# Side-chain replacements in an antibody Fv modelled against a CdiI immunity protein domain

The target was a CdiI immunity protein domain-containing protein.

Target sequence: MRHTLTDLARCLWGDEYGPTPACDAPWQHEESYFTELLTFAGPDEILAMLRTLCPHVVDGYLPVWVRNLAHRLLLLQCPDDPALLREAANSLYSHGPDWDDIAEELTGRADALEA

Starting Fv, numbered sequentially along each chain: VH: QVQLVQSGAEVKKPGSSVKVSCKASGGRISNYDIGWVRQAPGQGLEWVGSVNPFLDTTNYARKFQGRVTITADKSSNIAYMELTSLRFEDTAVYYCARLVFGESKDGRKPSSLLLYVWGQGTTVTVSS VL: QSALTQPPSASGSPGQSVTISCTGTYNDLGPYNGVSWYQQHAGKVPKLMIFENSNRPSGVPDRFSGSKSGNTASLTVSGLQAEDEADYYCSSRADSPLQAVFGGGTKLTVL

Computed backbone of the complex, before any changes:
């Protein structure tokens, strides 16, 4: 049986309601397994995870590195969506200056698409 | 790096209102959470509130709830803080700042709110 | 009354180390909170010196260090220099509503 990204993220990092009952197997707690599934996930599955586990940009259960990777993989699949570009940029700016140059590029791309 | 430039000093009478502006340059205001703090003469720093222009959400300290409105105008690239029903104790330097958040450790709230980049401050004096 | 308690003053001679304390409740300084420290020279805007208990932003000298144990955070300034004379504020996160809270400040004097 194939598990969703959201289910595996709950097993690794939890959510408001705690891990699901299906989190008994050792592989459900491996970041490497999650990362491989995220790498090949489609846009709808990535968005479902982000909307479920990060309802606000600065809170929720996903580690910052997971949010950054998820946004980057989402944008590789949806490069011309201004709303997604701005969301990714806002998430990067909210968690520190380390990626400001990337976030500015994303904002600039969104501006150009909406012009 | 974003820079924040605030409006000039204001002298106001008790019971009136003040609206302080905070213009971003080198970045877009819609990208940042903007926080507001104040510092009364000879006193420490006090939180007023914040806005996330992307989500259009605000947080206000309870002390200011009902008297403060914090907004952002994406088209002009300016954030605003308006404080109404001014009192003598509202005399202070008011600062805007870019907020940066620490990673949540309990899944509910960020671990910290950091005032990373500061505006130069706006002196508001309330006198009769 | 400040949410976080700092000594009102501290002093040291050039080259010495000075430690400034910041204490608060479990809700303000417990394990789910990252403490930050701000430096404010007279007549200037505050500057972030330490965040998340012990991290330094780019451009802050490594003679500024931070730590937290229990409900007490500490800022240590080693190799004290004349330009370190300033007010220092600790800050943490409070809930209900989500906000920054600050200590009352410590005036550091270099003798």
């Amino acid at each position: 049986m194939r598990h969703t990204l959201t289910d595996l993220a709950r097993c690794l990092w939890g959510d408001e309601y705690g891990p699901t009952p299906a989190c008994d197997a050792p592989w459900q707690h491996e970041e490497s397994y999650f990362t491989e599934l995220l790498t090949f996930a489609g846009p709808d599955e990535i968005l479902a995870m982000l909307r479920t586990l990060c309802p606000h940009v600065v809170d929720g259960y996903l580690p910052v590195w997971v949010r950054n990777l998820a946004h980057r993989l989402l944008l590789l699949q949806c490069p011309d969506d201004p709303a997604l570009l701005r969301e990714a940029a806002n998430s990067l700016y909210s968690h520190g200056p380390d990626w400001d140059d990337i976030a500015e590029e994303l904002t600039g791309r969104a501006d150009a698409l909406e012009a | 790096q974003v820079q924040l430039v605030q409006s000039g000093a204001e002298v106001k009478k008790p019971g009136s209102s003040v609206k302080v502006s905070c213009k971003a340059s080198g970045g877009r205001i819609s990208n940042y959470d903007i926080g507001w703090v104040r510092q009364a003469p000879g006193q420490g720093l006090e939180w007023v509130g914040s806005v996330n222009p992307f989500l259009d959400t605000t947080n206000y300290a309870r002390k200011f709830q009902g008297r403060v409105t914090i907004t952002a105008d994406k088209s002009s690239n300016i954030a605003y803080m308006e404080l109404t029903s001014l009192r003598f104790e509202d005399t202070a330097v008011y600062y805007c700042a870019r907020l940066v958040f620490g990673e949540s450790k309990d899944g509910r709230k960020p671990s910290s709110l950091l005032l990373y980049v500061w505006g130069q401050g706006t002196t508001v004096t309330v006198s009769s | 009354q400040s949410a976080l308690t700092q000594p009102p003053s501290a002093s040291g001679s050039p080259g010495q180390s000075v430690t400034i304390s910041c204490t608060g409740t479990y809700n303000d300084l417990g394990p789910y909170n990252g403490v930050s420290w701000y430096q404010q020279h007279a007549g200037k805007v505050p500057k972030l010196m330490i965040f998340e208990n012990s991290n330094r932003p780019s451009g802050v000298p490594d003679r500024f260090s931070g730590s937290k144990s229990g409900n007490t955070a500490s800022l240590t300034v080693s190799g004290l220099q004349a330009e370190d004379e300033a007010d220092y504020y600790c800050s943490s996160r409070a809930d209900s509503p989500l906000q920054a809270v600050f200590g009352g400040g410590t005036k550091l004097t270099v003798l």

All structures and effects described here were predicted, and none rests on a binding measurement.

## 1. VH Y32E and F101Y

The mutant carrying VH Y32E and F101Y came out behind the starting design in the prediction. In CDR-H1, Tyr32 had packed against target Tyr93, which glutamate scarcely reached. In CDR-H3, Tyr101 preserved the contact with target Val58 and the backbone hydrogen bond to target Ser94. Lost aromatic packing therefore seemed the likelier cause, although neither replacement was tested alone.

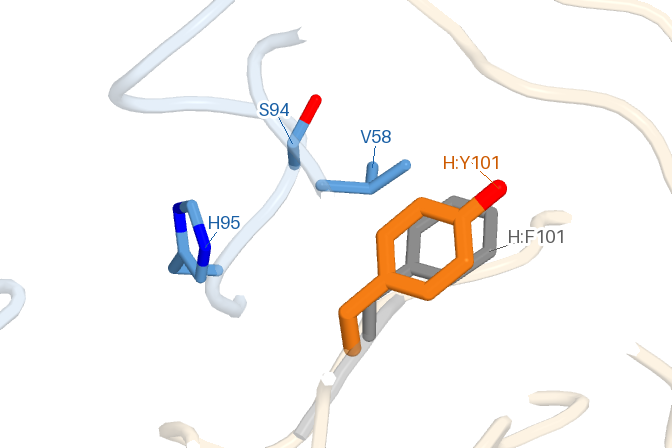
VH F101Y, with the old side chain in gray, the new one in orange and target Val58, Ser94 and His95 in blue. In every panel, a dashed line is a polar contact in that particular model; the text goes by what most predictions agree on, which may be fewer bonds.

## 2. VH G107S

VH G107S, in CDR-H3, left the score about level and was not kept. Glycine had grazed target Gly60 and Tyr61, whereas serine found no lasting partner. The pose shifted, bringing VH Phe101 against target Val57 and VL Leu98 against target Val58, without net benefit.

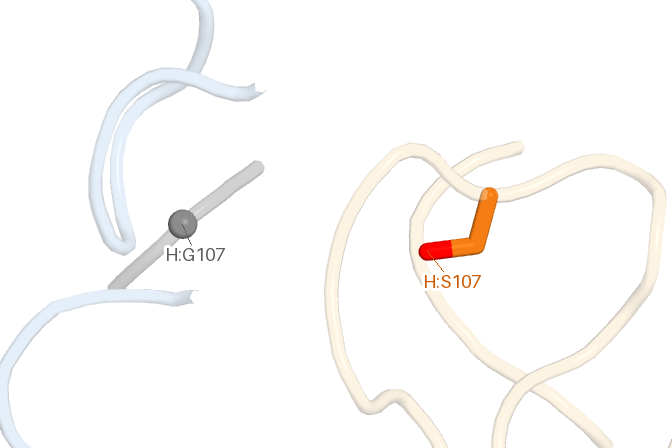
VH G107S, with the old binder laid onto the new pose and no target residue near enough to draw.

## 3. VH D33N and L55D

Together, VH D33N and L55D were favored by the calculation, and this mutant became the parent sequence. In CDR-H1, Asn33 hydrogen-bonded to target Ser94, which aspartate had only brushed. Position 55 in CDR-H2 traded a marginal contact with target Val57 for one with His56. Elsewhere, VH Asn52 gained a hydrogen bond to target Asn90, and VH Lys109 a salt bridge to target Asp59. An amide, able both to donate and to accept hydrogen bonds, may suit position 33 better, but its contribution was not isolated.

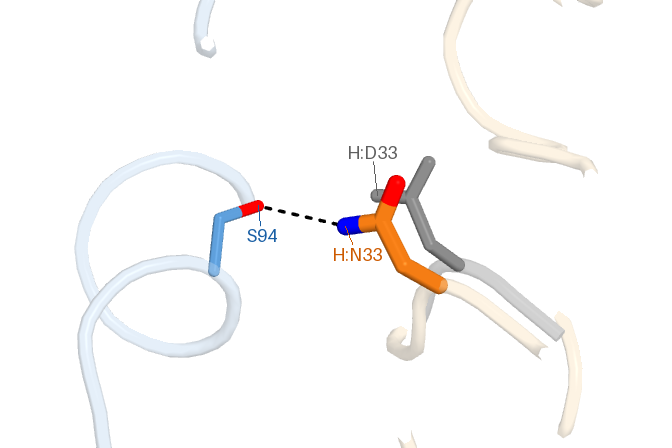
VH D33N beside target Ser94.

## 4. VH R98K and F101G

VH R98K with F101G, both in CDR-H3, was far inferior by the score. Arg98 had formed a salt bridge with target Asp100 and hydrogen bonds to the backbone of target Tyr93 and Gly96, while Phe101 had rested on target Val58. The mutant could not be placed reliably on the target. Plausibly, lysine failed to reproduce the guanidinium network, or glycine removed hydrophobic bulk and loosened the loop.

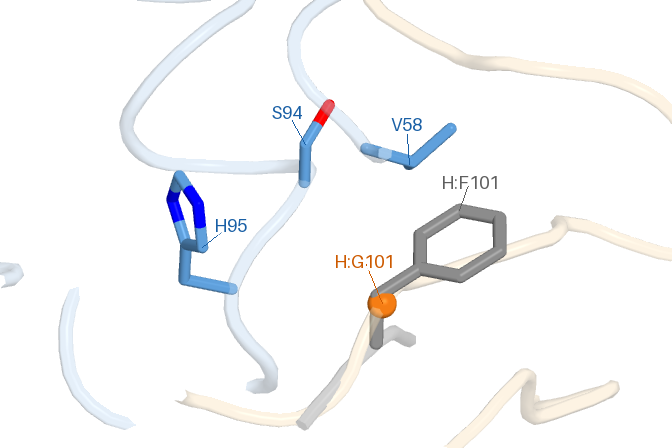
VH F101G with target Val58, Ser94 and His95.

## 5. VH E103I

The CDR-H3 replacement VH E103I was expected to leave affinity much the same and was set aside. Glutamate had lain against target Pro63 and Val64; in a shifted pose, isoleucine retained only Val64. The VH Lys109 salt bridge also disappeared. A negative charge thus appeared dispensable at position 103.

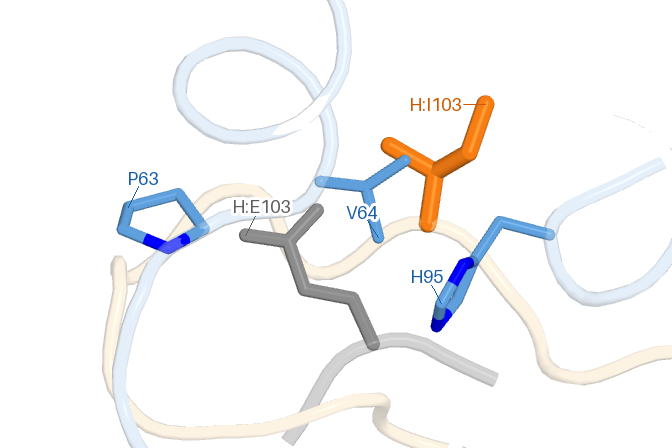
VH E103I with target Pro63, Val64 and His95.

## 6. VH D55Y

VH D55Y came out about even with the parent sequence, which was retained. Where aspartate had skimmed target His56, tyrosine packed against target Glu87 and hydrogen-bonded to it. VH Ser30 and Asn31 gained backbone hydrogen bonds to target Asn90, and VH Phe101 reached target Val57, while the VH Lys109 salt bridge was lost. Added contacts did not guarantee a better prediction.

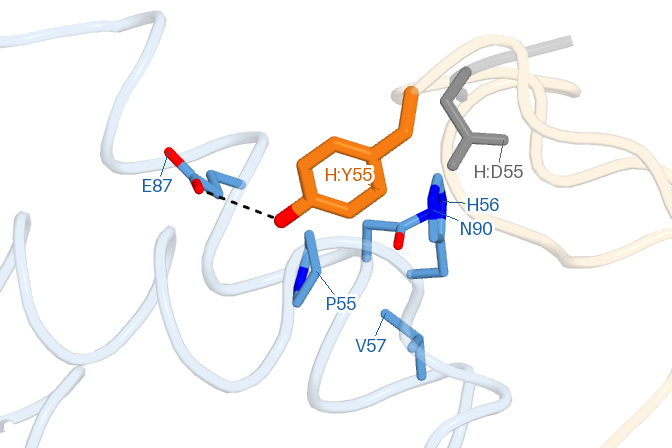
VH D55Y among target Pro55, His56, Val57, Glu87 and Asn90.

## 7. VH R98D

The calculation strongly disfavored VH R98D. Aspartate kept none of the arginine's bonds to target Tyr93, Gly96 and Asp100. The pose moved, and VH Val100 lost its packing against target Gly96. This single replacement isolated the importance of Arg98: a short carboxylate cannot donate hydrogen bonds to backbone carbonyls and was probably repelled by target Asp100.

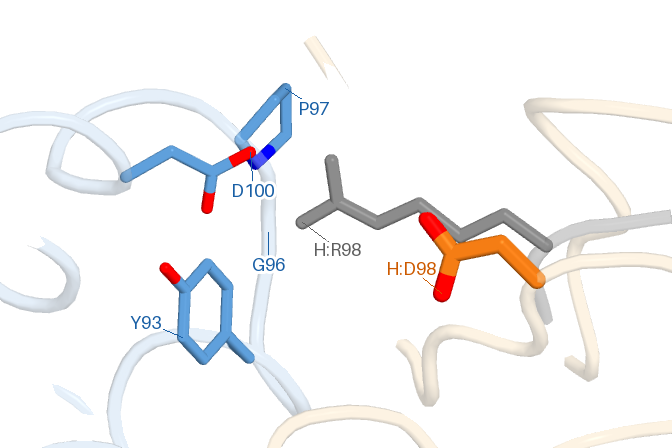
VH R98D with target Tyr93, Gly96, Pro97 and Asp100.

## 8. VH Y32L and T57N

Combining VH Y32L and T57N made little difference to the score, and neither was carried forward. Leu32 still packed against target Tyr93, suggesting that a sizeable aliphatic group could stand in for the ring. In CDR-H2, Asn57 lay more fully against target His56 than threonine had. VH Asn31 gained hydrogen bonds to target Asn90 and Thr107, while the VH Lys109 salt bridge broke.

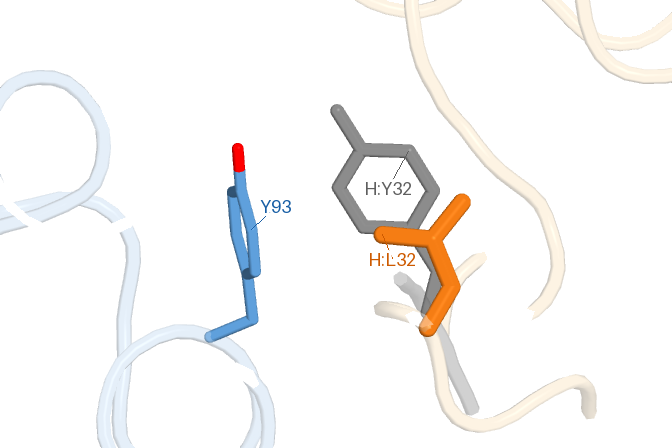
VH Y32L beside target Tyr93.

## 9. VH G107S

Repeated on the current parent sequence, VH G107S was again neutral in the prediction and was not adopted. Serine gave up faint contacts with target Asp15, Gly60 and Tyr61. In the altered pose, VH Ser30 and Asn31 made backbone hydrogen bonds to target Asn90, and VH Lys109 lost its salt bridge. Position 107 seemed peripheral in both backgrounds.

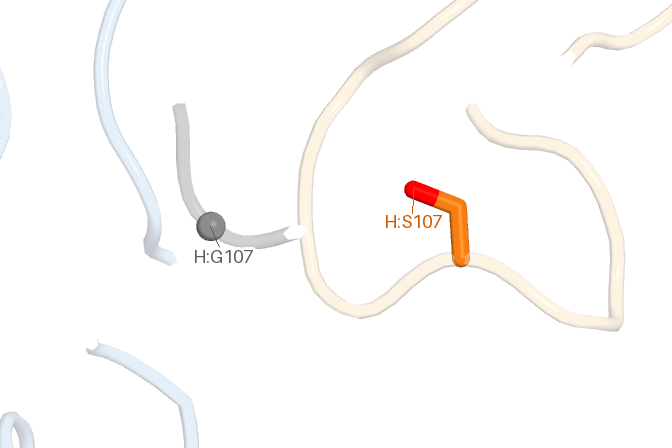
VH G107S, with the old binder superimposed on the new pose and no target residue within drawing range.

## 10. VH R108Y and Y116D

VH R108Y with Y116D, both in CDR-H3, was expected to reduce affinity greatly. Arg108 had hovered near a target patch that included acidic Glu16 and Asp59, whereas tyrosine merely brushed target Tyr61. Asp116 largely lost the packing that Tyr116 had made against target Pro97. Weaker electrostatic attraction, lost nonpolar contact or both could have been responsible.

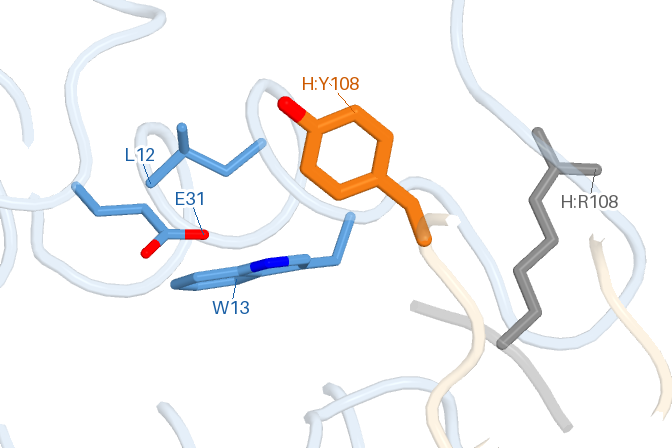
VH R108Y with target Leu12, Trp13 and Glu31, the old binder being laid onto the new pose.

## 11. VH Y32T and E103R

The mutant with VH Y32T and E103R was inferior by the score. Thr32 remained against target Tyr93, but Arg103 lost target Pro63 and only grazed Val64. The pose shifted, VL Arg93 hydrogen-bonded to the backbone of target Val58, and the VH Lys109 salt bridge was lost. Arginine may have fitted the nonpolar patch poorly, although the smaller side chain at position 32 could also have contributed.

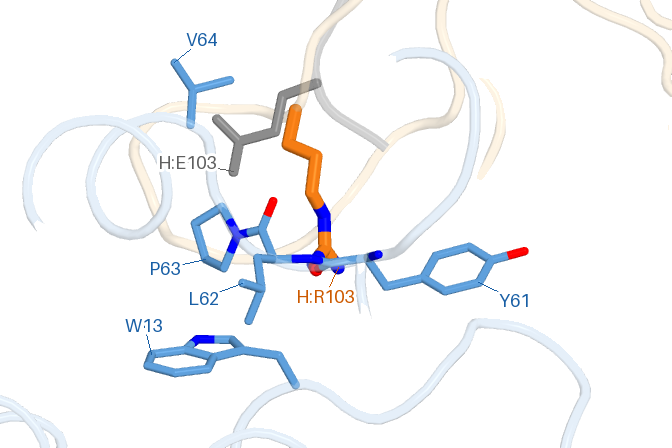
VH E103R with target Trp13, Tyr61, Leu62, Pro63 and Val64.

## 12. VH S30M

VH S30M was neither favored nor disfavored by the calculation, so serine stayed. This CDR-H1 residue had lightly touched target Asn90, and methionine added only a glancing contact with target Arg86. The VH Lys109 salt bridge once more vanished without evident cost, implying that it contributed little.

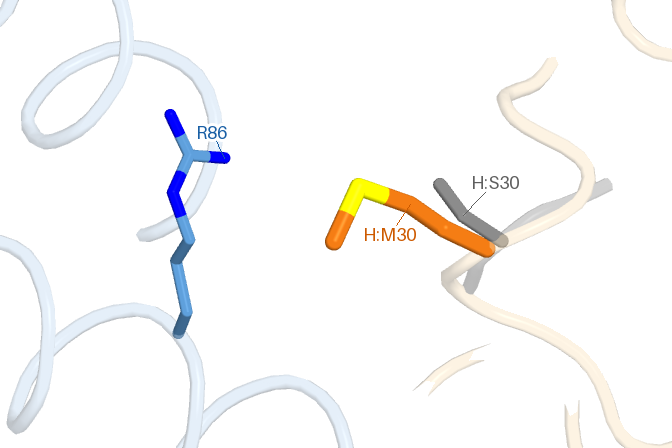
VH S30M beside target Arg86.

## 13. VH R98N and R108D

With VH R98N and R108D, the design came out far behind in the prediction. Neither new residue held a stable target contact, and the pose shifted. Backbone hydrogen bonds from VH Ser30 and Asn31 to target Asn90 did not compensate. Losing the Arg98 salt bridge and hydrogen bonds may have been sufficient, so the cost of reversing the charge at position 108 remained unresolved.

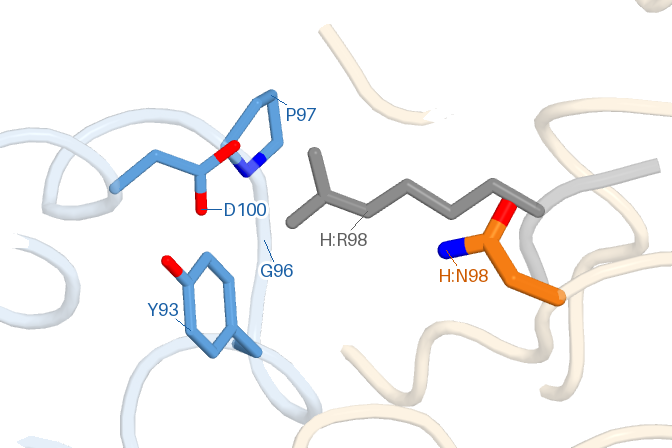
VH R98N with target Tyr93, Gly96, Pro97 and Asp100.

## 14. VH P110I

VH P110I, in CDR-H3, was expected to enhance affinity and entered the parent sequence. Its own contacts did not explain this, since proline had packed against target Val58 and isoleucine only skimmed Val57 and Val58. However, VH Glu103 gained a hydrogen bond to the backbone of target Val64, and VH Asn31 a backbone hydrogen bond to target Asn90. Removing the rigid proline ring may have let the loop settle more favorably.

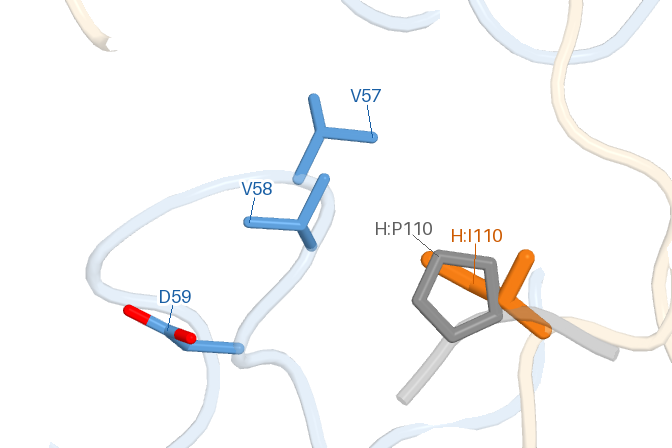
VH P110I with target Val57, Val58 and Asp59.

## 15. VH F101L and K109S

VH F101L with K109S was superior by the score, and both were carried forward. Like phenylalanine, Leu101 packed against target Val57 and Val58 and kept the backbone hydrogen bond to target Ser94. Position 109 had no persistent target contact in either the parent sequence or the mutant. Leucine may have fitted the valines more comfortably, but the unchanged contacts neither explained the gain nor assigned it to one replacement.

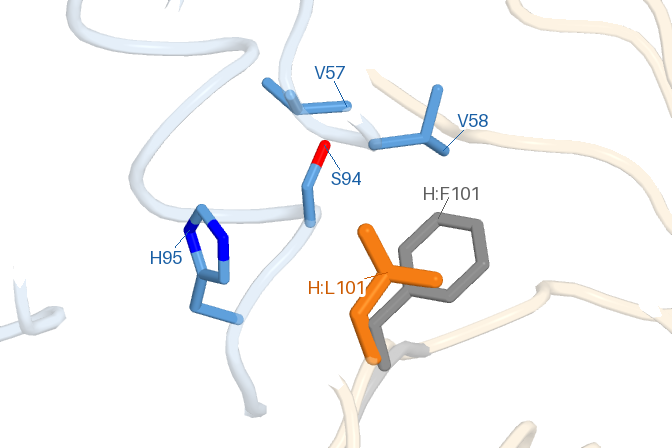
VH F101L with target Val57, Val58, Ser94 and His95.

## 16. VH S30E and Y116L

VH S30E with Y116L roughly tied with the parent sequence in the prediction and was not kept. Glu30 preserved the backbone hydrogen bond to target Asn90 and added a salt bridge to target Arg86. Leu116 maintained the packing against target Pro97, as aspartate had not, which suggested that nonpolar surface mattered there more than aromaticity.

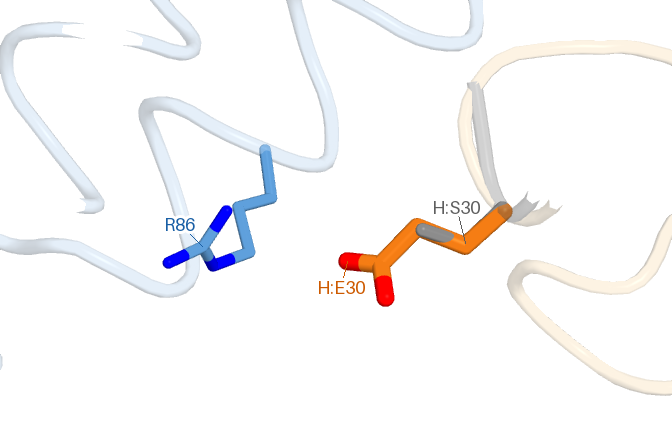
VH S30E beside target Arg86.

## The resulting design and the preferences of the target

The best design was mutant 15, which carried VH D33N, L55D, F101L, K109S and P110I. It came out far ahead of the starting design in the prediction, with a confidently modelled interface.

Final sequence: VH: QVQLVQSGAEVKKPGSSVKVSCKASGGRISNYNIGWVRQAPGQGLEWVGSVNPFDDTTNYARKFQGRVTITADKSSNIAYMELTSLRFEDTAVYYCARLVLGESKDGRSISSLLLYVWGQGTTVTVSS VL: QSALTQPPSASGSPGQSVTISCTGTYNDLGPYNGVSWYQQHAGKVPKLMIFENSNRPSGVPDRFSGSKSGNTASLTVSGLQAEDEADYYCSSRADSPLQAVFGGGTKLTVL

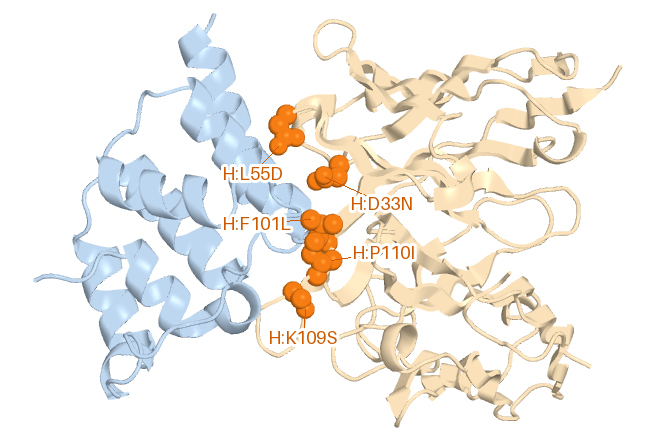
The whole final complex, with the target in pale blue, the binder in pale orange and side chains that differ from the start as orange spheres.

The predictions most clearly favored arginine at VH position 98, pairing with target Asp100 and bonding to the backbone of target Tyr93. Around it they favored substantial nonpolar or aromatic side chains: VH Leu101 on target Val57 and Val58, VH Tyr32 on target Tyr93, and VH Tyr116 on target Pro97. Leucine appeared acceptable at the last two positions in paired replacements. Isoleucine was preferred to proline at VH position 110.

The favored polar contacts joined VH Asn33 to target Ser94, VH Asp55 and Thr57 to target His56, and VH Ser30, Asn31 and Asn52 to target Asn90. In the final model, VH Arg108 lay against target Trp13 and bonded to the backbone of target Leu12. VH Arg28 paired with target Asp111, and VH Phe54 covered target Arg86, Glu87 and Asn90, although neither position was varied.

Every replacement of VH Arg98 came with a large predicted loss. On the weaker evidence of paired replacements, the predictions also argued against glycine at VH 101, acidic residues at VH 32 or 116, arginine at VH 103 and removal of VH Arg108. Extra peripheral contacts from VH positions 30 and 55 brought no evident advantage.